The target is the bacterial small ribosomal subunit protein uS5: MQKNNHNEEIEKEFEEVIVNIGRVTKVVKGGRRFRFTALVVIGDRKGTVGYGFGKAKEVPDAIKKAVDDAHKNLVKVNIKGTTIAHDIEHKFNASRIVLRPASEGTGVIAGGAARPVLELAGIQDVLSKSIGSNNPNNLVRATIQALTRIKA

The starting design is a 91-residue minibinder: SNSGGGEGDILSPEESVEIAKEFLDQAIEVLKLPRNEKSHKKLIMVFDSAMVLLKFLSRNYEEKAKEVRAYMEENKKEVEEIIKYYKELTQ

Structure prediction before any mutation:
């Protein structure tokens, strides 16, 4: 009952990282109401990563929606050994990410929202630098888009 | 209906601590209510919310996570009762 049939994909273990939690004030007749937002990155550490955004009245619901959204936005990343095959630079809105291959043992050199993307994609060694806006939503998008442009 | 930076205002680490404590306070108040469907749902929601915020803080802002854990320790008996009640409801 827990296992699927012939077209079974073994239930993939996606790790989930909450990049940020936010709050939206909604002005309605008679006052203010709050909704929570969540930005989540998911990945299998084996070359599949995605991000998602959710909004809900309650924090757990916002996270669930963000995770569901992330599963709809999964991408494949070409990983060469423990790193990436070549340099890449990519801009999304005001956020620019620069990624460079790194030798074994370097680790993931990244700050902010780029780090969970690189880690959950399965990259173990990489140099990265963000230029411009530190907006987590834009930086996550820029990083994922950069990763999709890496050739095998 | 949104204002500020597009997809809502990101909670500061300080705000995340205060909101986590508020959810813990609400969970403690639920212990005082008759146990019924409404109080069961309330407990699960507020405790889940507190724990999600603590998980986020633990990954990103360890010193702030320590503040939430310290608050839980200040209310250790109540938190232990909340966890027991929560496990009865979810397992």
């Amino acid at each position: 009952m827990q296992k699927n049939n012939h077209n079974e994909e073994i239930e993939k273990e996606f790790e989930e990282v909450i990049v940020n939690i936010g709050r939206v004030t909604k002005v309605v007749k008679g006052g203010r109401r709050f909704r929570f937002t969540a930005l989540v990155v998911i990945g299998d550490r084996k070359g599949t990563v995605g991000y998602g955004f959710g909004k809900a009245k309650e924090v757990p619901d916002a996270i669930k929606k963000a995770v569901d959204d992330a599963h709809k936005n999964l991408v494949k990343v070409n990983i060469k050994g423990t790193t990436i095959a070549h340099d890449i630079e990519h801009k999304f809105n005001a956020s620019r990410i620069v990624l460079r291959p790194a030798s074994e043992g370097t680790g993931v050199i990244a700050g902010g929202a780029a780090r969970p993307v690189l880690e959950l994609a399965g990259i173990q060694d990489v140099l990265s630098k963000s230029i411009g806006s530190n907006n987590p939503n834009n930086l996550v998008r820029a990083t994922i888009q950069a990763l999709t442009r890496i050739k095998a | 209906s949104n204002s500020g930076g597009g997809e809502g205002d990101i909670l500061s680490p300080e705000e995340s601590v205060e909101i986590a404590k508020e959810f813990l306070d609400q969970a403690i108040e639920v212990l005082k209510l008759p146990r019924n469907e409404k109080s069961h749902k309330k407990l699960i929601m507020v405790f889940d919310s507190a724990m999600v915020l603590l998980k986020f803080l633990s990954r990103n802002y360890e010193e702030k996570a320590k503040e939430v854990r310290a608050y839980m320790e200040e209310n250790k008996k109540e938190v232990e009762e909340i966890i027991k009640y929560y496990k009865e409801l979810t397992q």

The site on uS5 combines a strand running from E16 to V24, nearby strand residues such as F36, and a helix bearing V59, P60 and I63. The binder's N-terminal loop pairs with that strand through backbone hydrogen bonds, while its first two helices cover the largely nonpolar surface alongside.

Every effect on binding described here, like every structure, is computed rather than measured. Each step makes a mutation in the reference, the best binder so far.

Step 1 is R59K, in binder helix 2, and predicted affinity is lower. The arginine lies against target V17 and forms a salt bridge with target E119. Lysine keeps the charge, yet this variant cannot be placed reliably on the target, which suggests that charge alone is not enough.

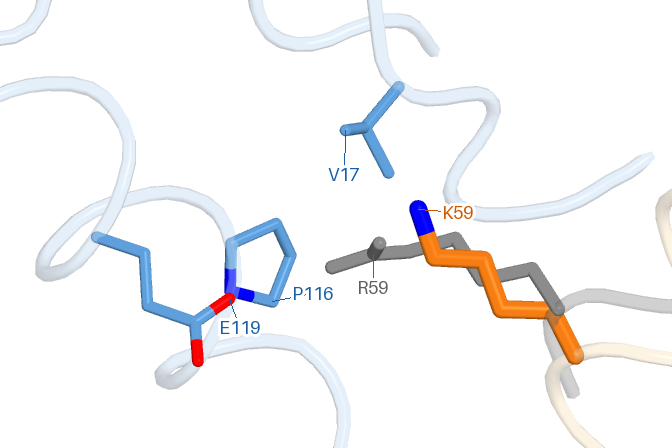
R59K beside target V17, P116 and E119, with the old side chain in gray, the new one in orange and target residues in blue. These views use one predicted model apiece and draw its polar contacts as dashes; the text counts only contacts that most of the models share.

Step 2 tries R59I, a large predicted loss. Again no dependable binding geometry emerges. A short, branched hydrocarbon can form neither a salt bridge nor a side-chain hydrogen bond, so the position may need a polar tip.

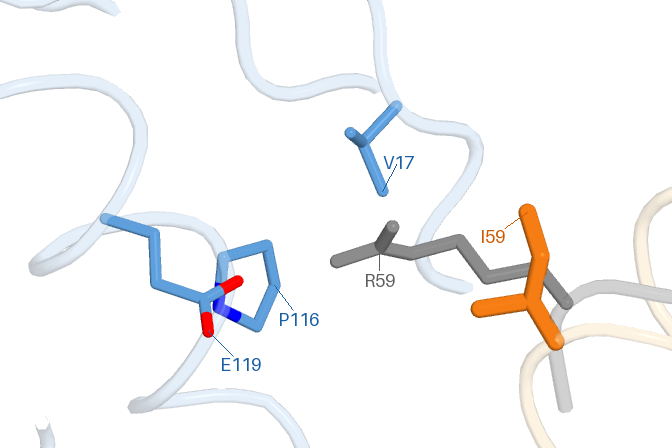
R59I with target V17, P116 and E119.

Step 3, S1Q, leaves computed binding about level. Neither serine nor glutamine at the binder's N-terminus keeps any lasting contact with uS5, and the starting design remains the reference.

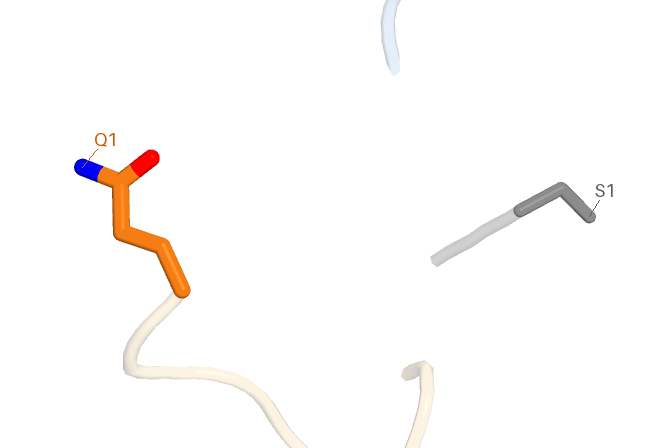
S1Q, with the old binder laid onto the new pose and no target residue near enough to draw.

With V52Q in step 4, the modelled interface deteriorates. The helix 2 valine rests against V59 and I63 of the target helix, whereas the glutamine variant has no well-defined placement. Burying an amide among these hydrocarbons probably costs hydrogen bonds to water that nothing replaces.

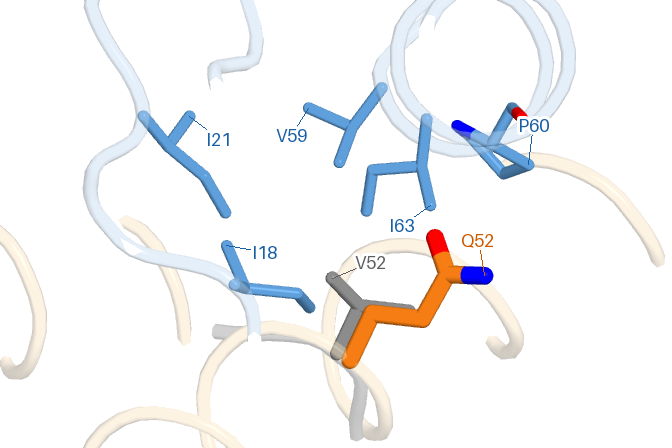
V52Q among target I18, I21, V59, P60 and I63.

Step 5 makes I10L in the binder's loop, and computed binding goes down. Isoleucine touches target N20 and P136; with leucine, the binder's position becomes uncertain. The two side chains are equal in size, so the branch point may matter, perhaps because isoleucine suits the extended backbone of strand pairing.

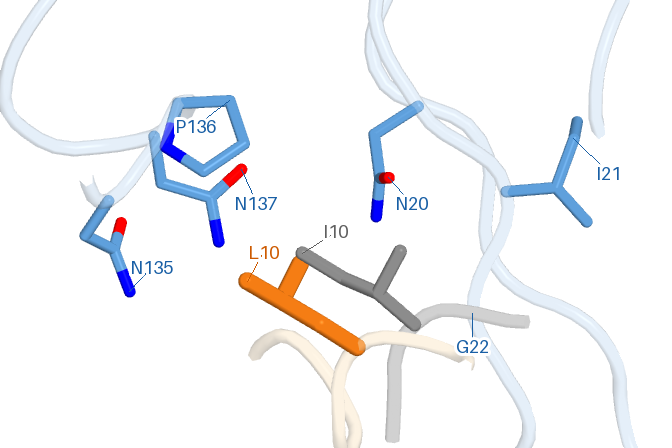
I10L near target N20 to G22 and N135 to N137.

Step 6 makes I19Y in binder helix 1, and predicted affinity is much higher. Isoleucine only grazes target R23 and F36. Tyrosine sets its ring against F36 and hydrogen-bonds to R23, and the binder shifts on the target. A long aromatic side chain with a polar end seems well matched to this mixed patch. The variant becomes the reference.

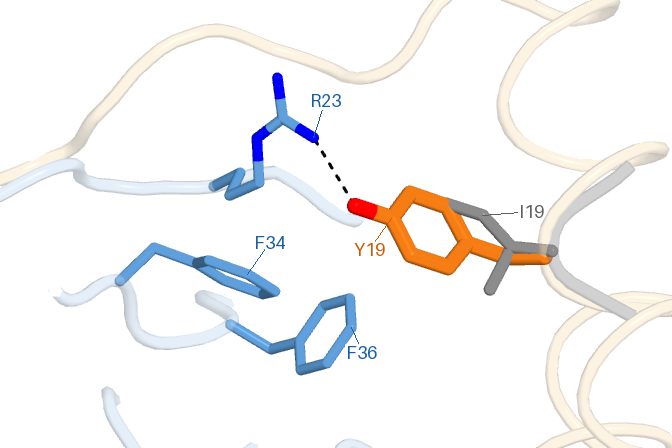
I19Y with target R23, F34 and F36.

In step 7, R59Q is computed to be favorable. The salt bridge to target E119 goes, but glutamine keeps the contact with V17 and hydrogen-bonds to the target backbone at E16 and I18. Binder K55 and N60 also engage target I18, and binder E7 gains contact with target N137. The shorter amide plausibly lets helix 2 settle along the strand. R59Q is carried forward with I19Y.

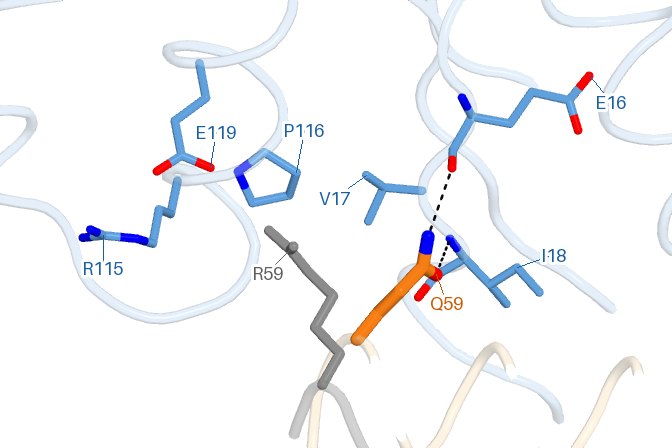
R59Q with target E16, V17, I18, R115, P116 and E119.

Step 8, Q59M, gives a predicted loss. Methionine finds no stable contact in place of glutamine's, and binder K55 and N60 lose their hold on target I18. Alongside the lysine and isoleucine results, obtained on the earlier reference, this points to the value of a side chain with the right hydrogen-bonding geometry. Q59 stays.

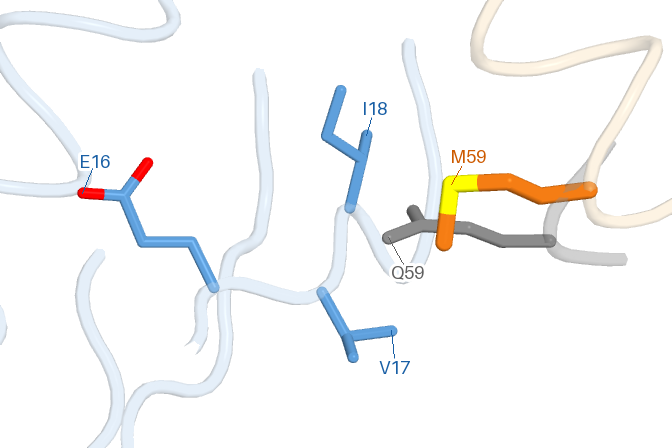
Q59M beside target E16, V17 and I18.

Step 9 introduces E7G, with little change in predicted affinity. In the binder's loop, E7 has a backbone hydrogen bond to target T37, leans on target F53 and N137, and hydrogen-bonds to the latter. Glycine retains none of this, so the contacts do not explain the outcome.

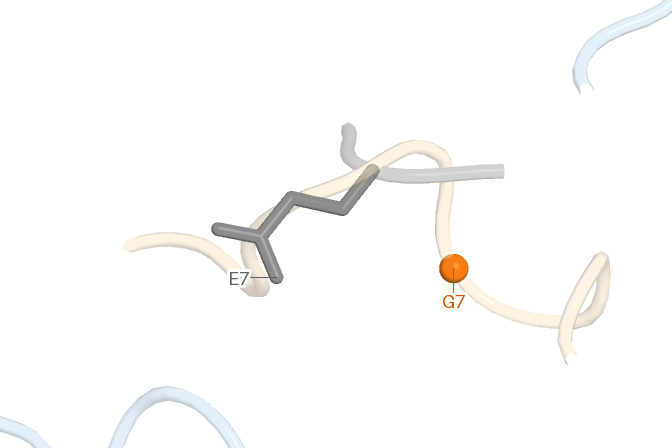
E7G, with the old binder superposed on the new pose and no target residue within drawing range.

Step 10, E7T, is also computed to be roughly neutral. Threonine likewise gives up the glutamate's contacts, suggesting that this part of the loop contributes little even when it touches the target. The reference keeps E7.

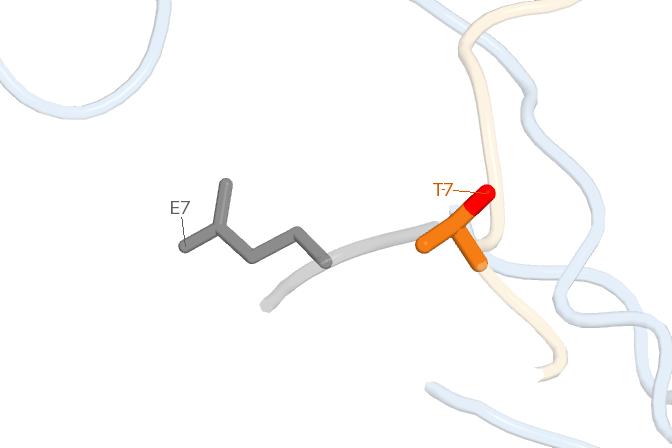
E7T, with the old binder overlaid on the new pose and no target residue close enough to show.

After F56Y in step 11, the modelled interface is about as good as before. The helix 2 phenylalanine spans target I18, V19, N20 and I21, and tyrosine covers the same stretch except V19. The hydroxyl appears tolerated without adding anything, and the mutation is not kept.

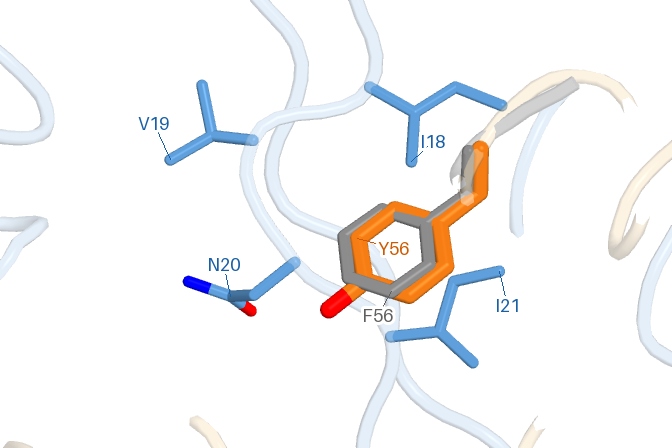
F56Y over target I18, V19, N20 and I21.

Step 12 is Y19D, and computed binding goes down sharply. Aspartate forms a salt bridge with target R23, which binder L11 now also touches, but the contact with target F36 disappears. Since the original isoleucine hardly reaches F36 either, the ring's packing is probably worth much more than a charge pair here.

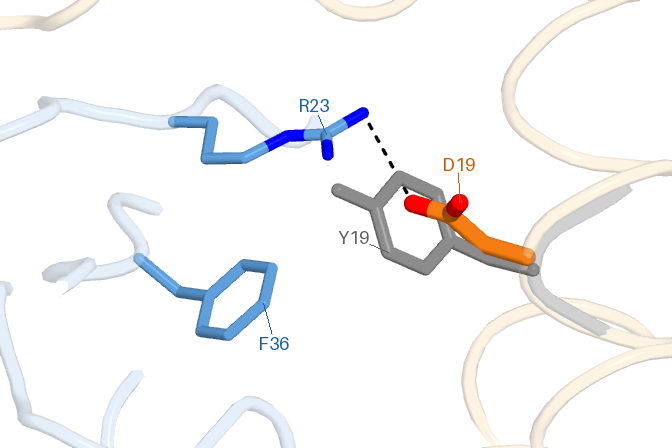
Y19D with target R23 and F36.

Step 13 places L53F in binder helix 2, and the modelled interface improves. Leucine reaches only target I21, while phenylalanine also meets F36 and V59. The larger side chain likely fills nonpolar space between the target's strands and helix. L53F joins the reference.

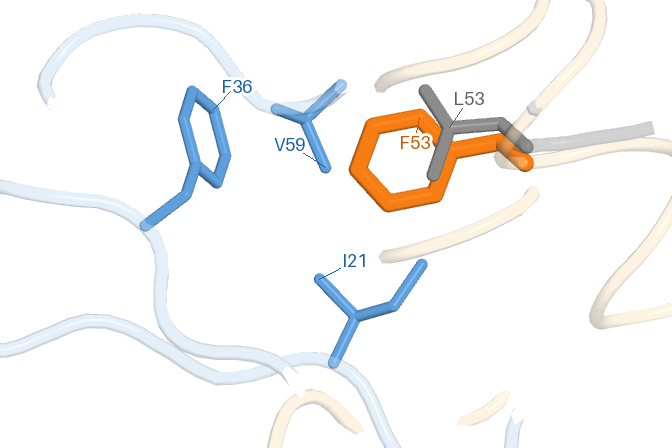
L53F among target I21, F36 and V59.

D9E, in step 14, makes no real difference to predicted affinity and is set aside. Either loop residue pairs with target R23 backbone to backbone, an interaction that does not involve the side chain. A new contact between binder L11 and target R23 brings no evident benefit.

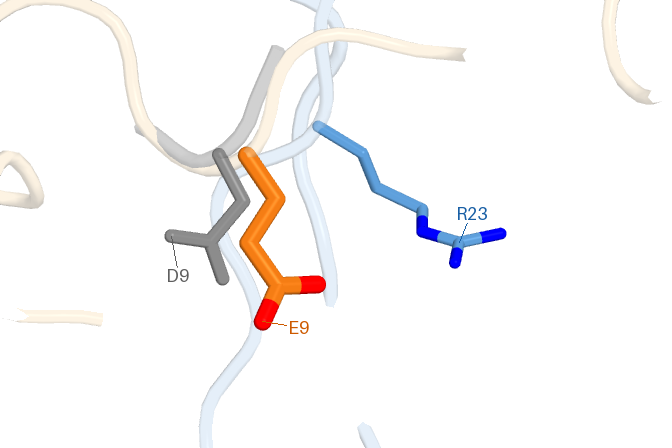
D9E next to target R23.

Step 15, F56I, is computed to be unfavorable. Isoleucine still touches target I18 and I21 but not V19 or N20. Elsewhere, binder S49 leaves target P60, binder F53 leaves target F36, and binder K55 loses its salt bridge to target E16. New contacts from binder L11 and V52 to target R23 and I21, respectively, apparently do not compensate. The flat ring may help seat the whole helix.

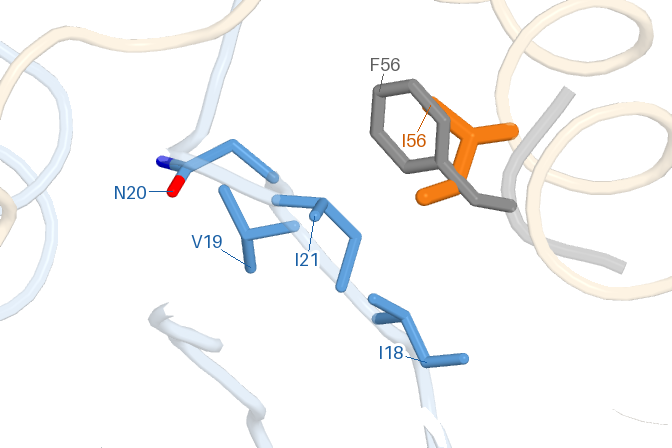
F56I against target I18 through I21.

Step 16 tests N2S, and computed binding holds about steady. Asparagine only brushes target N135, and serine has no persistent partner, consistent with a loose N-terminus. The reference is unchanged.

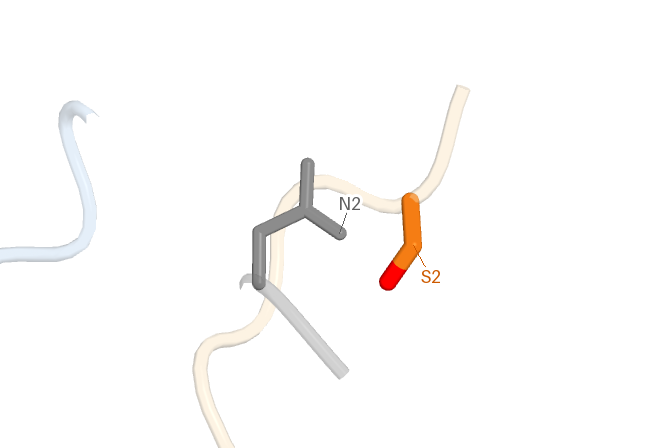
N2S, with the old binder laid over the new pose and no target residue near enough to appear.

With F56W in step 17, predicted affinity is lower. Tryptophan keeps contact with target I18, N20 and I21 and hydrogen-bonds to the backbone of V19. However, binder K55 disengages from target E16 and I18, and binder Q59 loses its hydrogen bond to the E16 backbone. The bulkier ring seems to be accommodated at its neighbors' expense, and F56 stays.

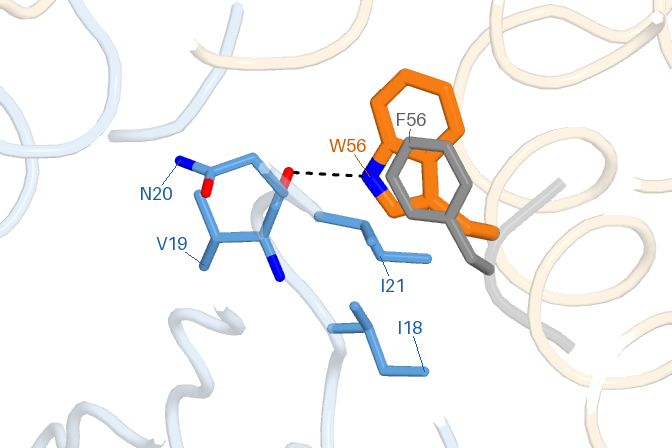
F56W along target I18, V19, N20 and I21.

Step 18, D9Q, brings neither a clear predicted gain nor a loss and is not retained. Backbone pairing with target R23 persists without the negative charge. As with glutamate, the main chain appears to be what counts at this position.

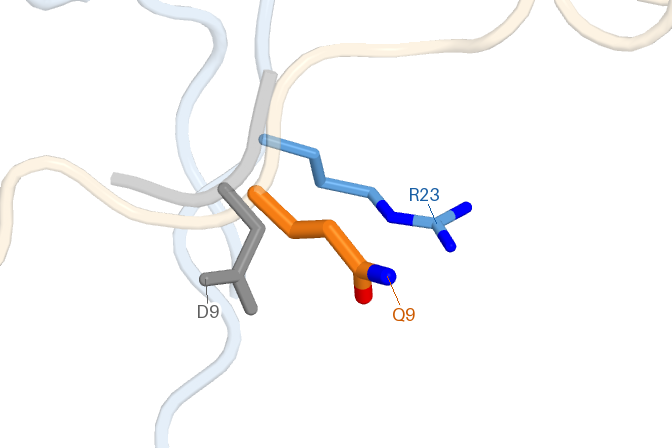
D9Q next to target R23.

The best design is I19Y/L53F/R59Q, with a confidently modelled interface and much higher predicted affinity than the start: SNSGGGEGDILSPEESVEYAKEFLDQAIEVLKLPRNEKSHKKLIMVFDSAMVFLKFLSQNYEEKAKEVRAYMEENKKEVEEIIKYYKELTQ

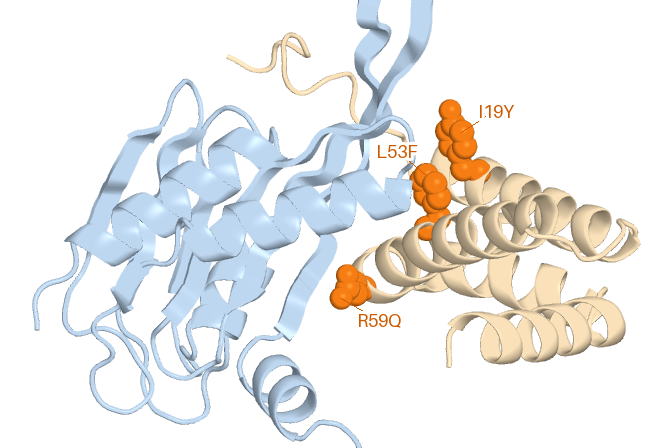
The final complex, with the target in pale blue, the binder in pale orange and side chains that differ from the start as orange spheres.

Against uS5, the predictions favor a binder that covers the nonpolar surface with aromatic rings and hydrogen-bonds to the exposed strand backbone. Binder position 19 does best with tyrosine, which reaches both R23 and F36 of the target. On helix 2, they favor valine at 52 against the target helix, phenylalanine at 53 between target I21, F36 and V59, and phenylalanine or tyrosine at 56 along the strand. Glutamine at 59 supplies an amide for the target backbone at E16 and I18. In the binder's loop, positions 9 and 11 pair with the strand, and isoleucine is preferred to leucine between them.

The predictions disfavor a polar amide at 52, a short side chain at 19 even when it forms a salt bridge, isoleucine or tryptophan at 56, and lysine or nonpolar residues at 59. The mutations tried at binder positions 1, 2, 7 and 9 leave computed binding essentially unchanged.